User: The target is a peptidoglycan-binding domain-containing protein from an unclassified Streptomyces.

Target sequence: MRIRTAAAAAMLALASAAGTMTMATPASAAVSCDSYSHFQLTNGGWAEVPTKGSETDNTNCVLGPGNQSVAVVALQNTLNYCYLAPANKTRLALDGDYGAKTKAAVLYAQQQSGAGQDGVFGPQTSSKMKWYGYAQGCAKR

Starting nanobody, numbered sequentially along the chain: DVQLQASGGGSVQAGGSLRLSCVASQNVEDMINIGWYRQVPGSQRERVALIWAGVAFYAGSVEGRFTISRDNAKNSIYLQMNNLKPEDSAVYYCRATLSGQYWGQGTQVTVSS

Here is the predicted structure of the unmutated complex.
Amino acid sequence: MRIRTAAAAAMLALASAAGTMTMATPASAAVSCDSYSHFQLTNGGWAEVPTKGSETDNTNCVLGPGNQSVAVVALQNTLNYCYLAPANKTRLALDGDYGAKTKAAVLYAQQQSGAGQDGVFGPQTSSKMKWYGYAQGCAKR
Amino acid sequence: DVQLQASGGGSVQAGGSLRLSCVASQNVEDMINIGWYRQVPGSQRERVALIWAGVAFYAGSVEGRFTISRDNAKNSIYLQMNNLKPEDSAVYYCRATLSGQYWGQGTQVTVSS
Repeated sequence: MRIRTAAAAAMLALASAAGTMTMATPASAAVSCDSYSHFQLTNGGWAEVPTKGSETDNTNCVLGPGNQSVAVVALQNTLNYCYLAPANKTRLALDGDYGAKTKAAVLYAQQQSGAGQDGVFGPQTSSKMKWYGYAQGCAKR
Repeated sequence: DVQLQASGGGSVQAGGSLRLSCVASQNVEDMINIGWYRQVPGSQRERVALIWAGVAFYAGSVEGRFTISRDNAKNSIYLQMNNLKPEDSAVYYCRATLSGQYWGQGTQVTVSS
């Protein structure tokens, strides 16, 4: 009289139909930025922009949680001056560590720039955001 | 304008040491991004060491062997290079970021095996 509960398990075999997606790890070839390079901005200023390689023009790279590098320092510097300070938000330490605070700041910059809002710095975010040109102020590259 | 004057290059045998100096015409304390680059003929300039917001960063190839430092009273940045290798041979440049980008003239470092 009480055997029915086990029968439900048979349907579950399908639940693991997992289609799975190949979970694709986004091997989208997202190479990490490992350095920065100097880019002229549309206002004539010069900014440190994360790149693959030092003093290259290769912005086809990403920074995300767990990255530790001087490329993250370059990103944090621009986030501070072009996004956080103007909004009266707490600045990041320039520590080169892409942690939760850096991720939140990237998300804010993406919102302000109309970029995809995933908290991951990539080529789209780089092209849409403003960069810190020091005396010239903030402008796109 | 900021003027940067690099010196201290020379010839040394592998395992030796050199100290490069860069004297700035303005207060180095006011510069946020200042450091050392090197270039071998036929290659792009490579960043060797820098101070950014008081924090030092190094290229992996020199970490543990080179030390960047700043002397605000002398408006100078230094690169102490220890345990030099033949692959460290290059022209070394200092650079600063303030209102723009400023480069010193190069100083040659030659490390013989």

All structures and changes in binding here are predicted, not measured.

The first mutant combines N33A, A53W and S99L. The binder's N33 hydrogen-bonds to target Y36 and E48, A53 rests against target L94, and S99 grazes target A135. Does predicted binding improve?

Model: No, it declines sharply, and no reliable pose emerges. Lost hydrogen bonds or crowding by tryptophan could be responsible, but the replacements are not separated.

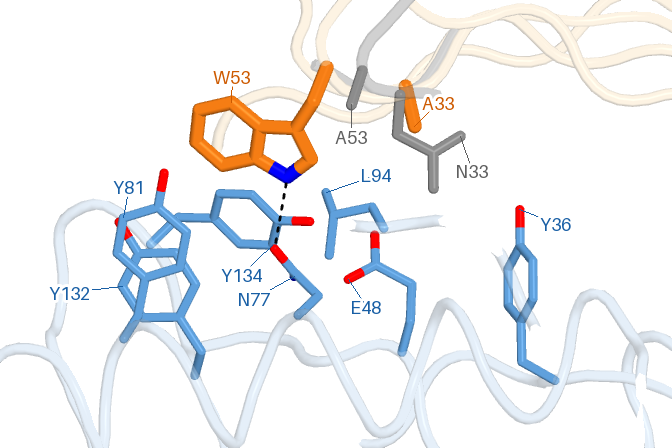
A53W and N33A near target Y36, E48 and L94, with old side chains gray, new ones orange and target residues blue. Each close-up shows one of several predicted models, with close polar atoms joined by dashes; some don't hold up in repeat predictions, and the text doesn't count them.

User: Are W52Y, L98I and Q101M predicted to make the binder stick better? W52 in CDR2 lies against target Y36, E48, V73, A74 and N77. In CDR3, L98 brushes target Y134, and Q101 meets target H38 and W46.

Model: No, predicted binding is worse, and the pose is uncertain. Tyrosine may cover less of the surface that tryptophan spans, though the other replacements could contribute.

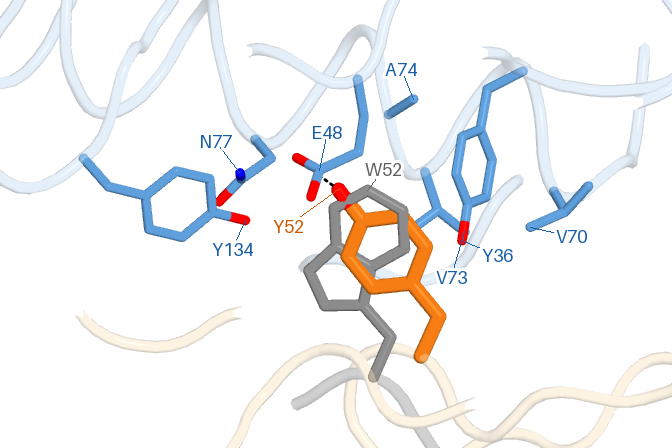
W52Y with target Y36, E48, V73, A74 and N77.

User: Would L50G, A53G and L98I mature predicted affinity? L50 and A53 in CDR2 contact target Y36 and L94 respectively, while L98 skims target Y134.

Model: No, predicted affinity stays about flat, so the incumbent remains. G50 and I98 make no lasting contact, and G53 only grazes L94. The binder's F57 trades target V73 for Y36, perhaps compensating, while Q101 loses target H38. The original side chains appear dispensable here.

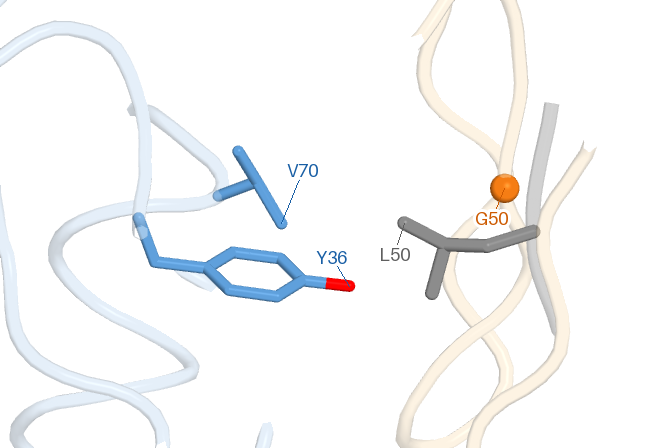
L50G beside target Y36 and V70.

User: Would E29S make the binder better? E29, in CDR1, has no stable contact with the target.

Model: Probably not; the prediction looks worse. S29 makes no stable contact either, yet hydrogen bonds disappear between binder N33 and target E48, and between binder R47 and target Y36. An indirect effect on loop shape is possible.

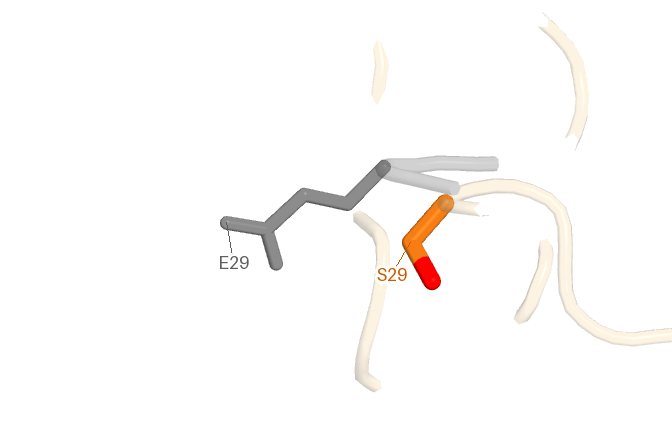
E29S, with no target residue close enough to draw.

User: Would one expect Q101F to bind less well than the incumbent? Q101 sits against target H38 and W46.

Model: Yes, weaker binding is predicted. F101 only brushes H38 and loses W46. The binder's T97 gains packing and a hydrogen bond with target E48, but framework Y37 stops packing against target E55. The ring seems not to settle in this setting.

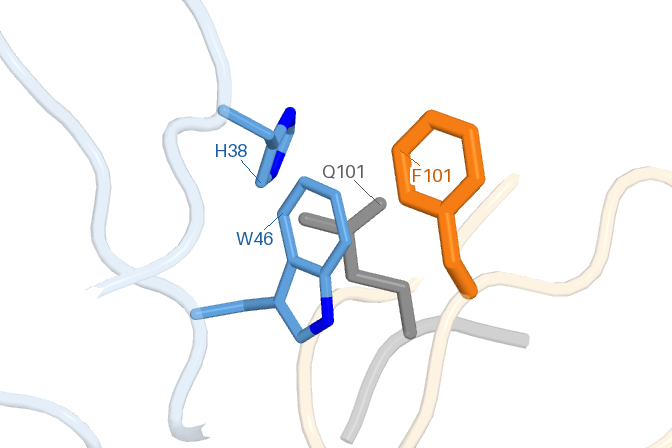
Q101F near target H38 and W46.

User: Does predicted binding improve with N33K, F57E and Q101L? N33 hydrogen-bonds to target Y36 and E48, F57 in CDR2 covers target V70 and V73, and Q101 touches target H38 and W46.

Model: No, it falls steeply, with no dependable pose. Glutamate probably suits the valines poorly, and lysine may be too long for position 33, but neither is isolated.

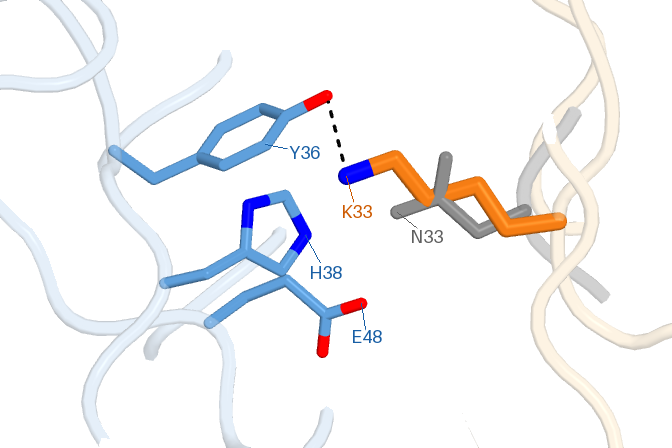
N33K near target Y36, H38 and E48.

User: Is F57K alone, replacing the ring against target V70 and V73, expected to help the binder stick?

Model: No, predicted binding is far worse, and the binder has no clear placement. This single replacement suggests that the nonpolar patch on the target's helix needs the phenyl ring, for which a flexible, charged chain is a poor substitute.

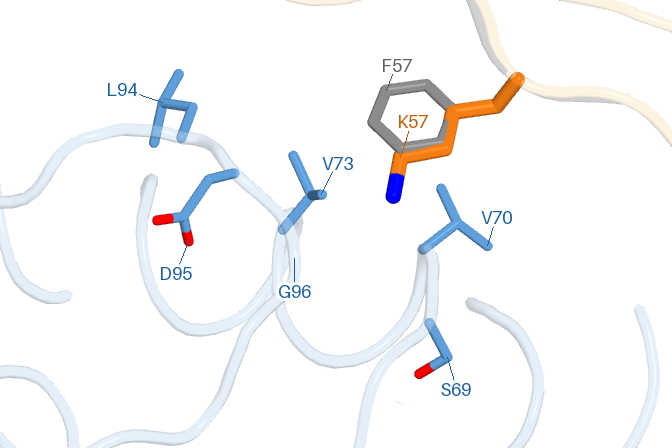
F57K laid onto the earlier design's pose, near target V70 and V73.

User: Would N33R, L50W and V55W be predicted to mature affinity? N33 bonds to target Y36 and E48, L50 leans on that same Y36, and V55 in CDR2 has no lasting target contact.

Model: No, they erode predicted affinity severely and leave the pose unresolved. All add bulk, so crowding, particularly around Y36, is plausible.

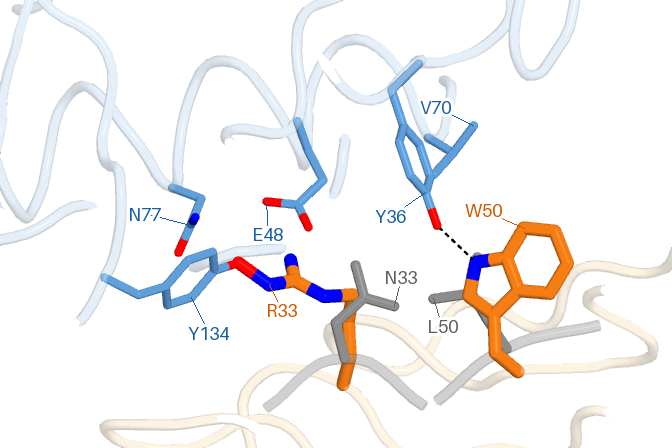
N33R and L50W around target Y36 and E48.

User: Would W52N, F57M and T97K make a better binder? W52 spans target Y36, E48, V73, A74 and N77, F57 meets the target's valines, and T97 in CDR3 touches target Y134.

Model: Probably not; the prediction looks far worse, without a trustworthy pose. Removing both aromatic rings probably strips away much of CDR2's packing, although K97 may also interfere.

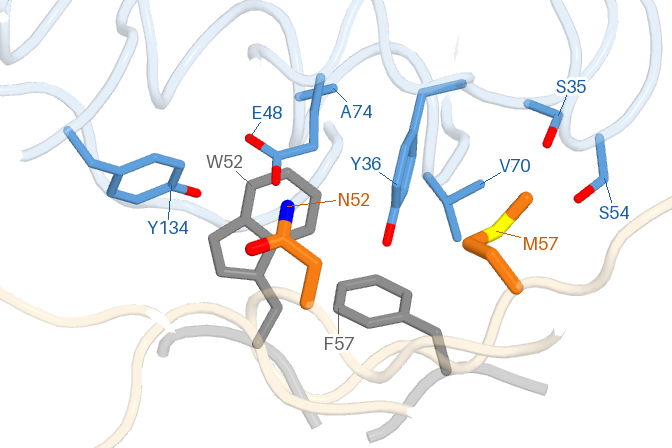
W52N and F57M near target Y36, E48, V70 and A74.

User: Is weaker binding predicted with M31F, V55L and Q101F? M31 in CDR1 and V55 lack steady target contacts, while Q101 rests on target H38 and W46.

Model: No, much better binding is predicted, and this mutant becomes the incumbent. L55 reaches target D95, and F101 nestles against target H38, W46, E48 and Y134, a largely aromatic site. F31 makes no lasting contact. Since Q101F alone fares worse, its companions may help seat the ring, but the gain belongs to the combination.

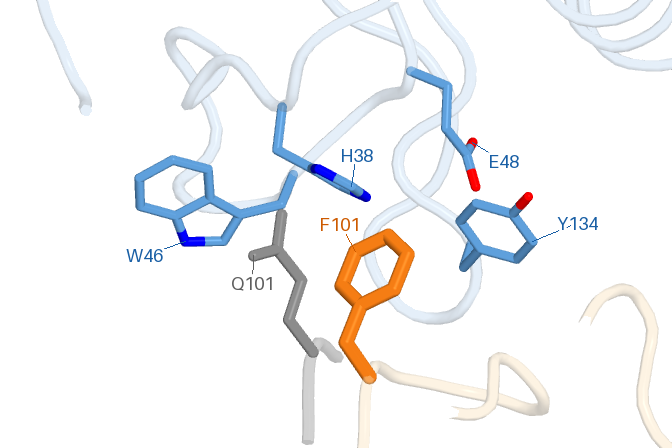
Q101F among target H38, W46, E48 and Y134.

User: Against this incumbent, do L55F, F57L and F101Y improve predicted binding? L55 touches target D95, F57 covers target V70 and V73, and F101 meets target H38, W46, E48 and Y134.

Model: No, it drops greatly, and no convincing pose appears. These replacements look conservative, so shape may matter as much as hydrophobicity, though the responsible position is unclear.

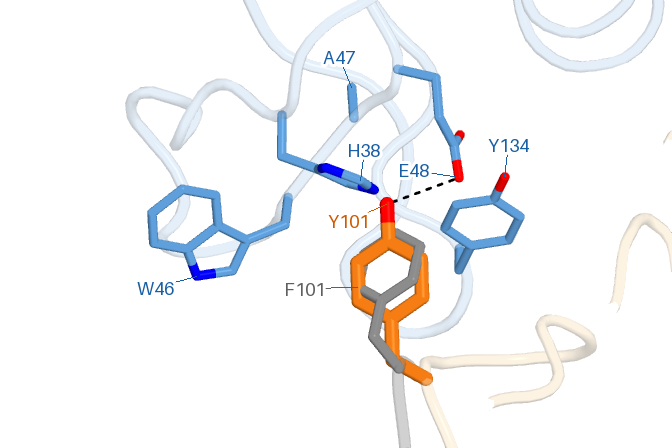
F101Y with target H38, W46, E48 and Y134.

User: Is R95N expected to make the binder stick better? R95 in CDR3 lies against target H38 and hydrogen-bonds to it.

Model: Yes, it improves predicted binding and joins the incumbent. N95 has no steady target contact, so the contacts do not explain the gain. Perhaps the shorter, neutral side chain relieves crowding or avoids the cost of burying a charge.

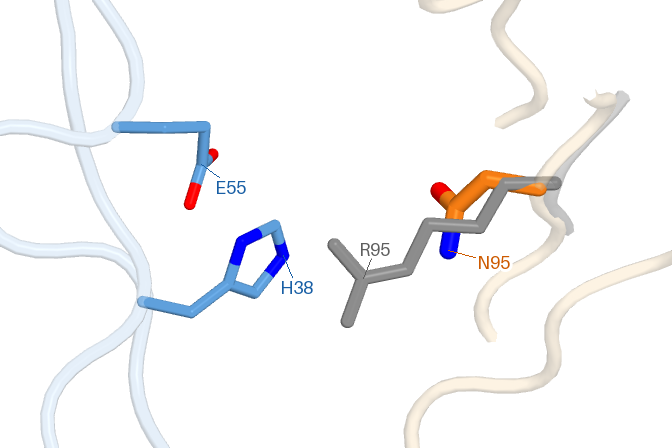
R95N near target H38 and E55.

User: Would L50Q, F57H and S99N mature predicted affinity? L50 contacts target Y36, F57 contacts target V70 and V73, and S99 now shares a backbone-to-backbone hydrogen bond with target A135.

Model: No, predicted affinity erodes greatly. Q50 keeps Y36 and adds a hydrogen bond to it, but H57 retains only V70, and N99 touches A135 without the backbone bond. The binder's F101 also loses target Y134. These losses probably outweigh the added bond.

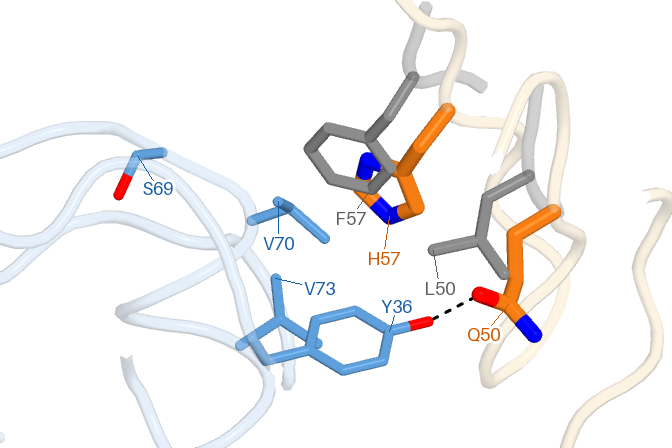
F57H and L50Q beside target Y36, V70 and V73.

User: Would L55P, F57V and F101G make the binder better? L55 meets target D95, F57 meets the target's valines, and F101 now touches target H38, W46, A47, E48 and Y134.

Model: Probably not; it looks far worse in the prediction. P55 loses D95, V57 only grazes V70, and G101 only grazes W46. The pose shifts, bringing binder L50 and W52 onto target V70, and W52 onto target S69. Binder I32 leaves target Y134, while N33 and R47 lose hydrogen bonds to target E48 and Y36 respectively. The missing rings probably help anchor the original orientation.

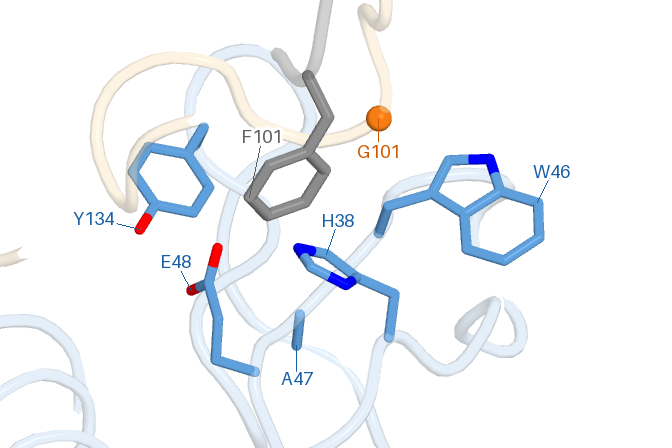
F101G near target H38, W46, A47, E48 and Y134.

User: Would one expect N33L, A53T and L98W to bind less well than the incumbent? N33 hydrogen-bonds to target E48, A53 touches target L94, and L98 brushes target Y134.

Model: Yes, far weaker binding is predicted, with no reliable pose. Leucine's side chain cannot hydrogen-bond to E48, and the larger residues at 53 and 98 may crowd the interface; their effects cannot be separated.

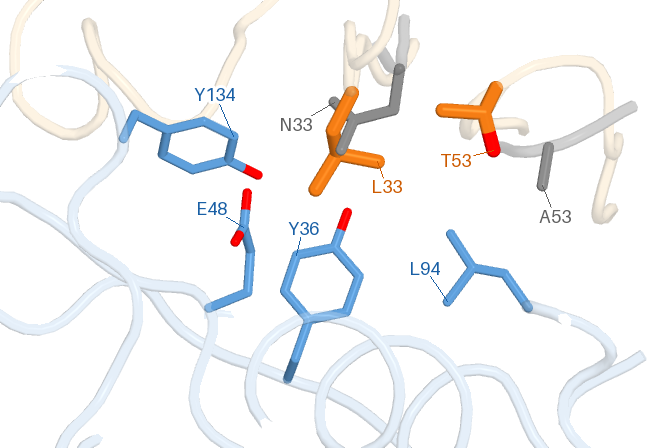
N33L and A53T near target Y36, E48 and L94.

User: Which design is best overall, and what does this target want?

Model: The best carries M31F, V55L, R95N and Q101F. It is predicted to bind far better than the start, with a confidently modelled interface.

Final sequence: DVQLQASGGGSVQAGGSLRLSCVASQNVEDFINIGWYRQVPGSQRERVALIWAGLAFYAGSVEGRFTISRDNAKNSIYLQMNNLKPEDSAVYYCNATLSGFYWGQGTQVTVSS

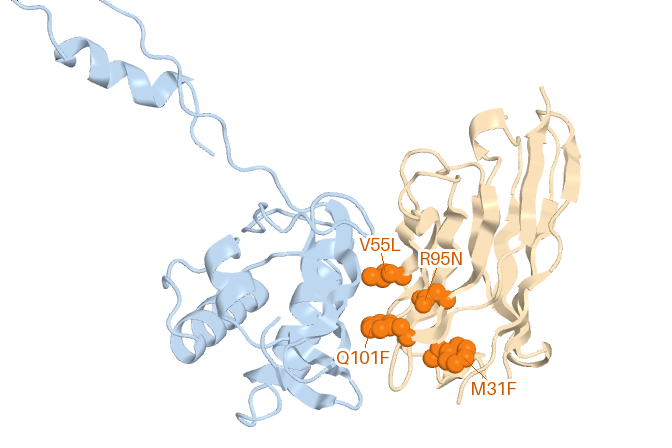
The final complex, with the target pale blue, the binder pale orange and side chains that differ from the start as orange spheres.

The predictions favor aromatic anchors on the binder: W52 across target Y36, E48 and the helix, F57 over target V70 and V73, and F101 among target H38, W46 and Y134. F101 is favored in the company of F31 and L55, which reaches target D95. Position 95 does better with asparagine than arginine.

The favored design also keeps polar links: N33 to target E48, S99 to the backbone of target A135, and framework R47, which hydrogen-bonds to target S35 and Y36 and forms a salt bridge with target E55.

The predictions argue against lysine at 57, Q101F on its own, and E29S despite its lack of target contact. Every mutant replacing N33, W52 or F57, or enlarging A53, fares worse, although most of that evidence comes from combined replacements.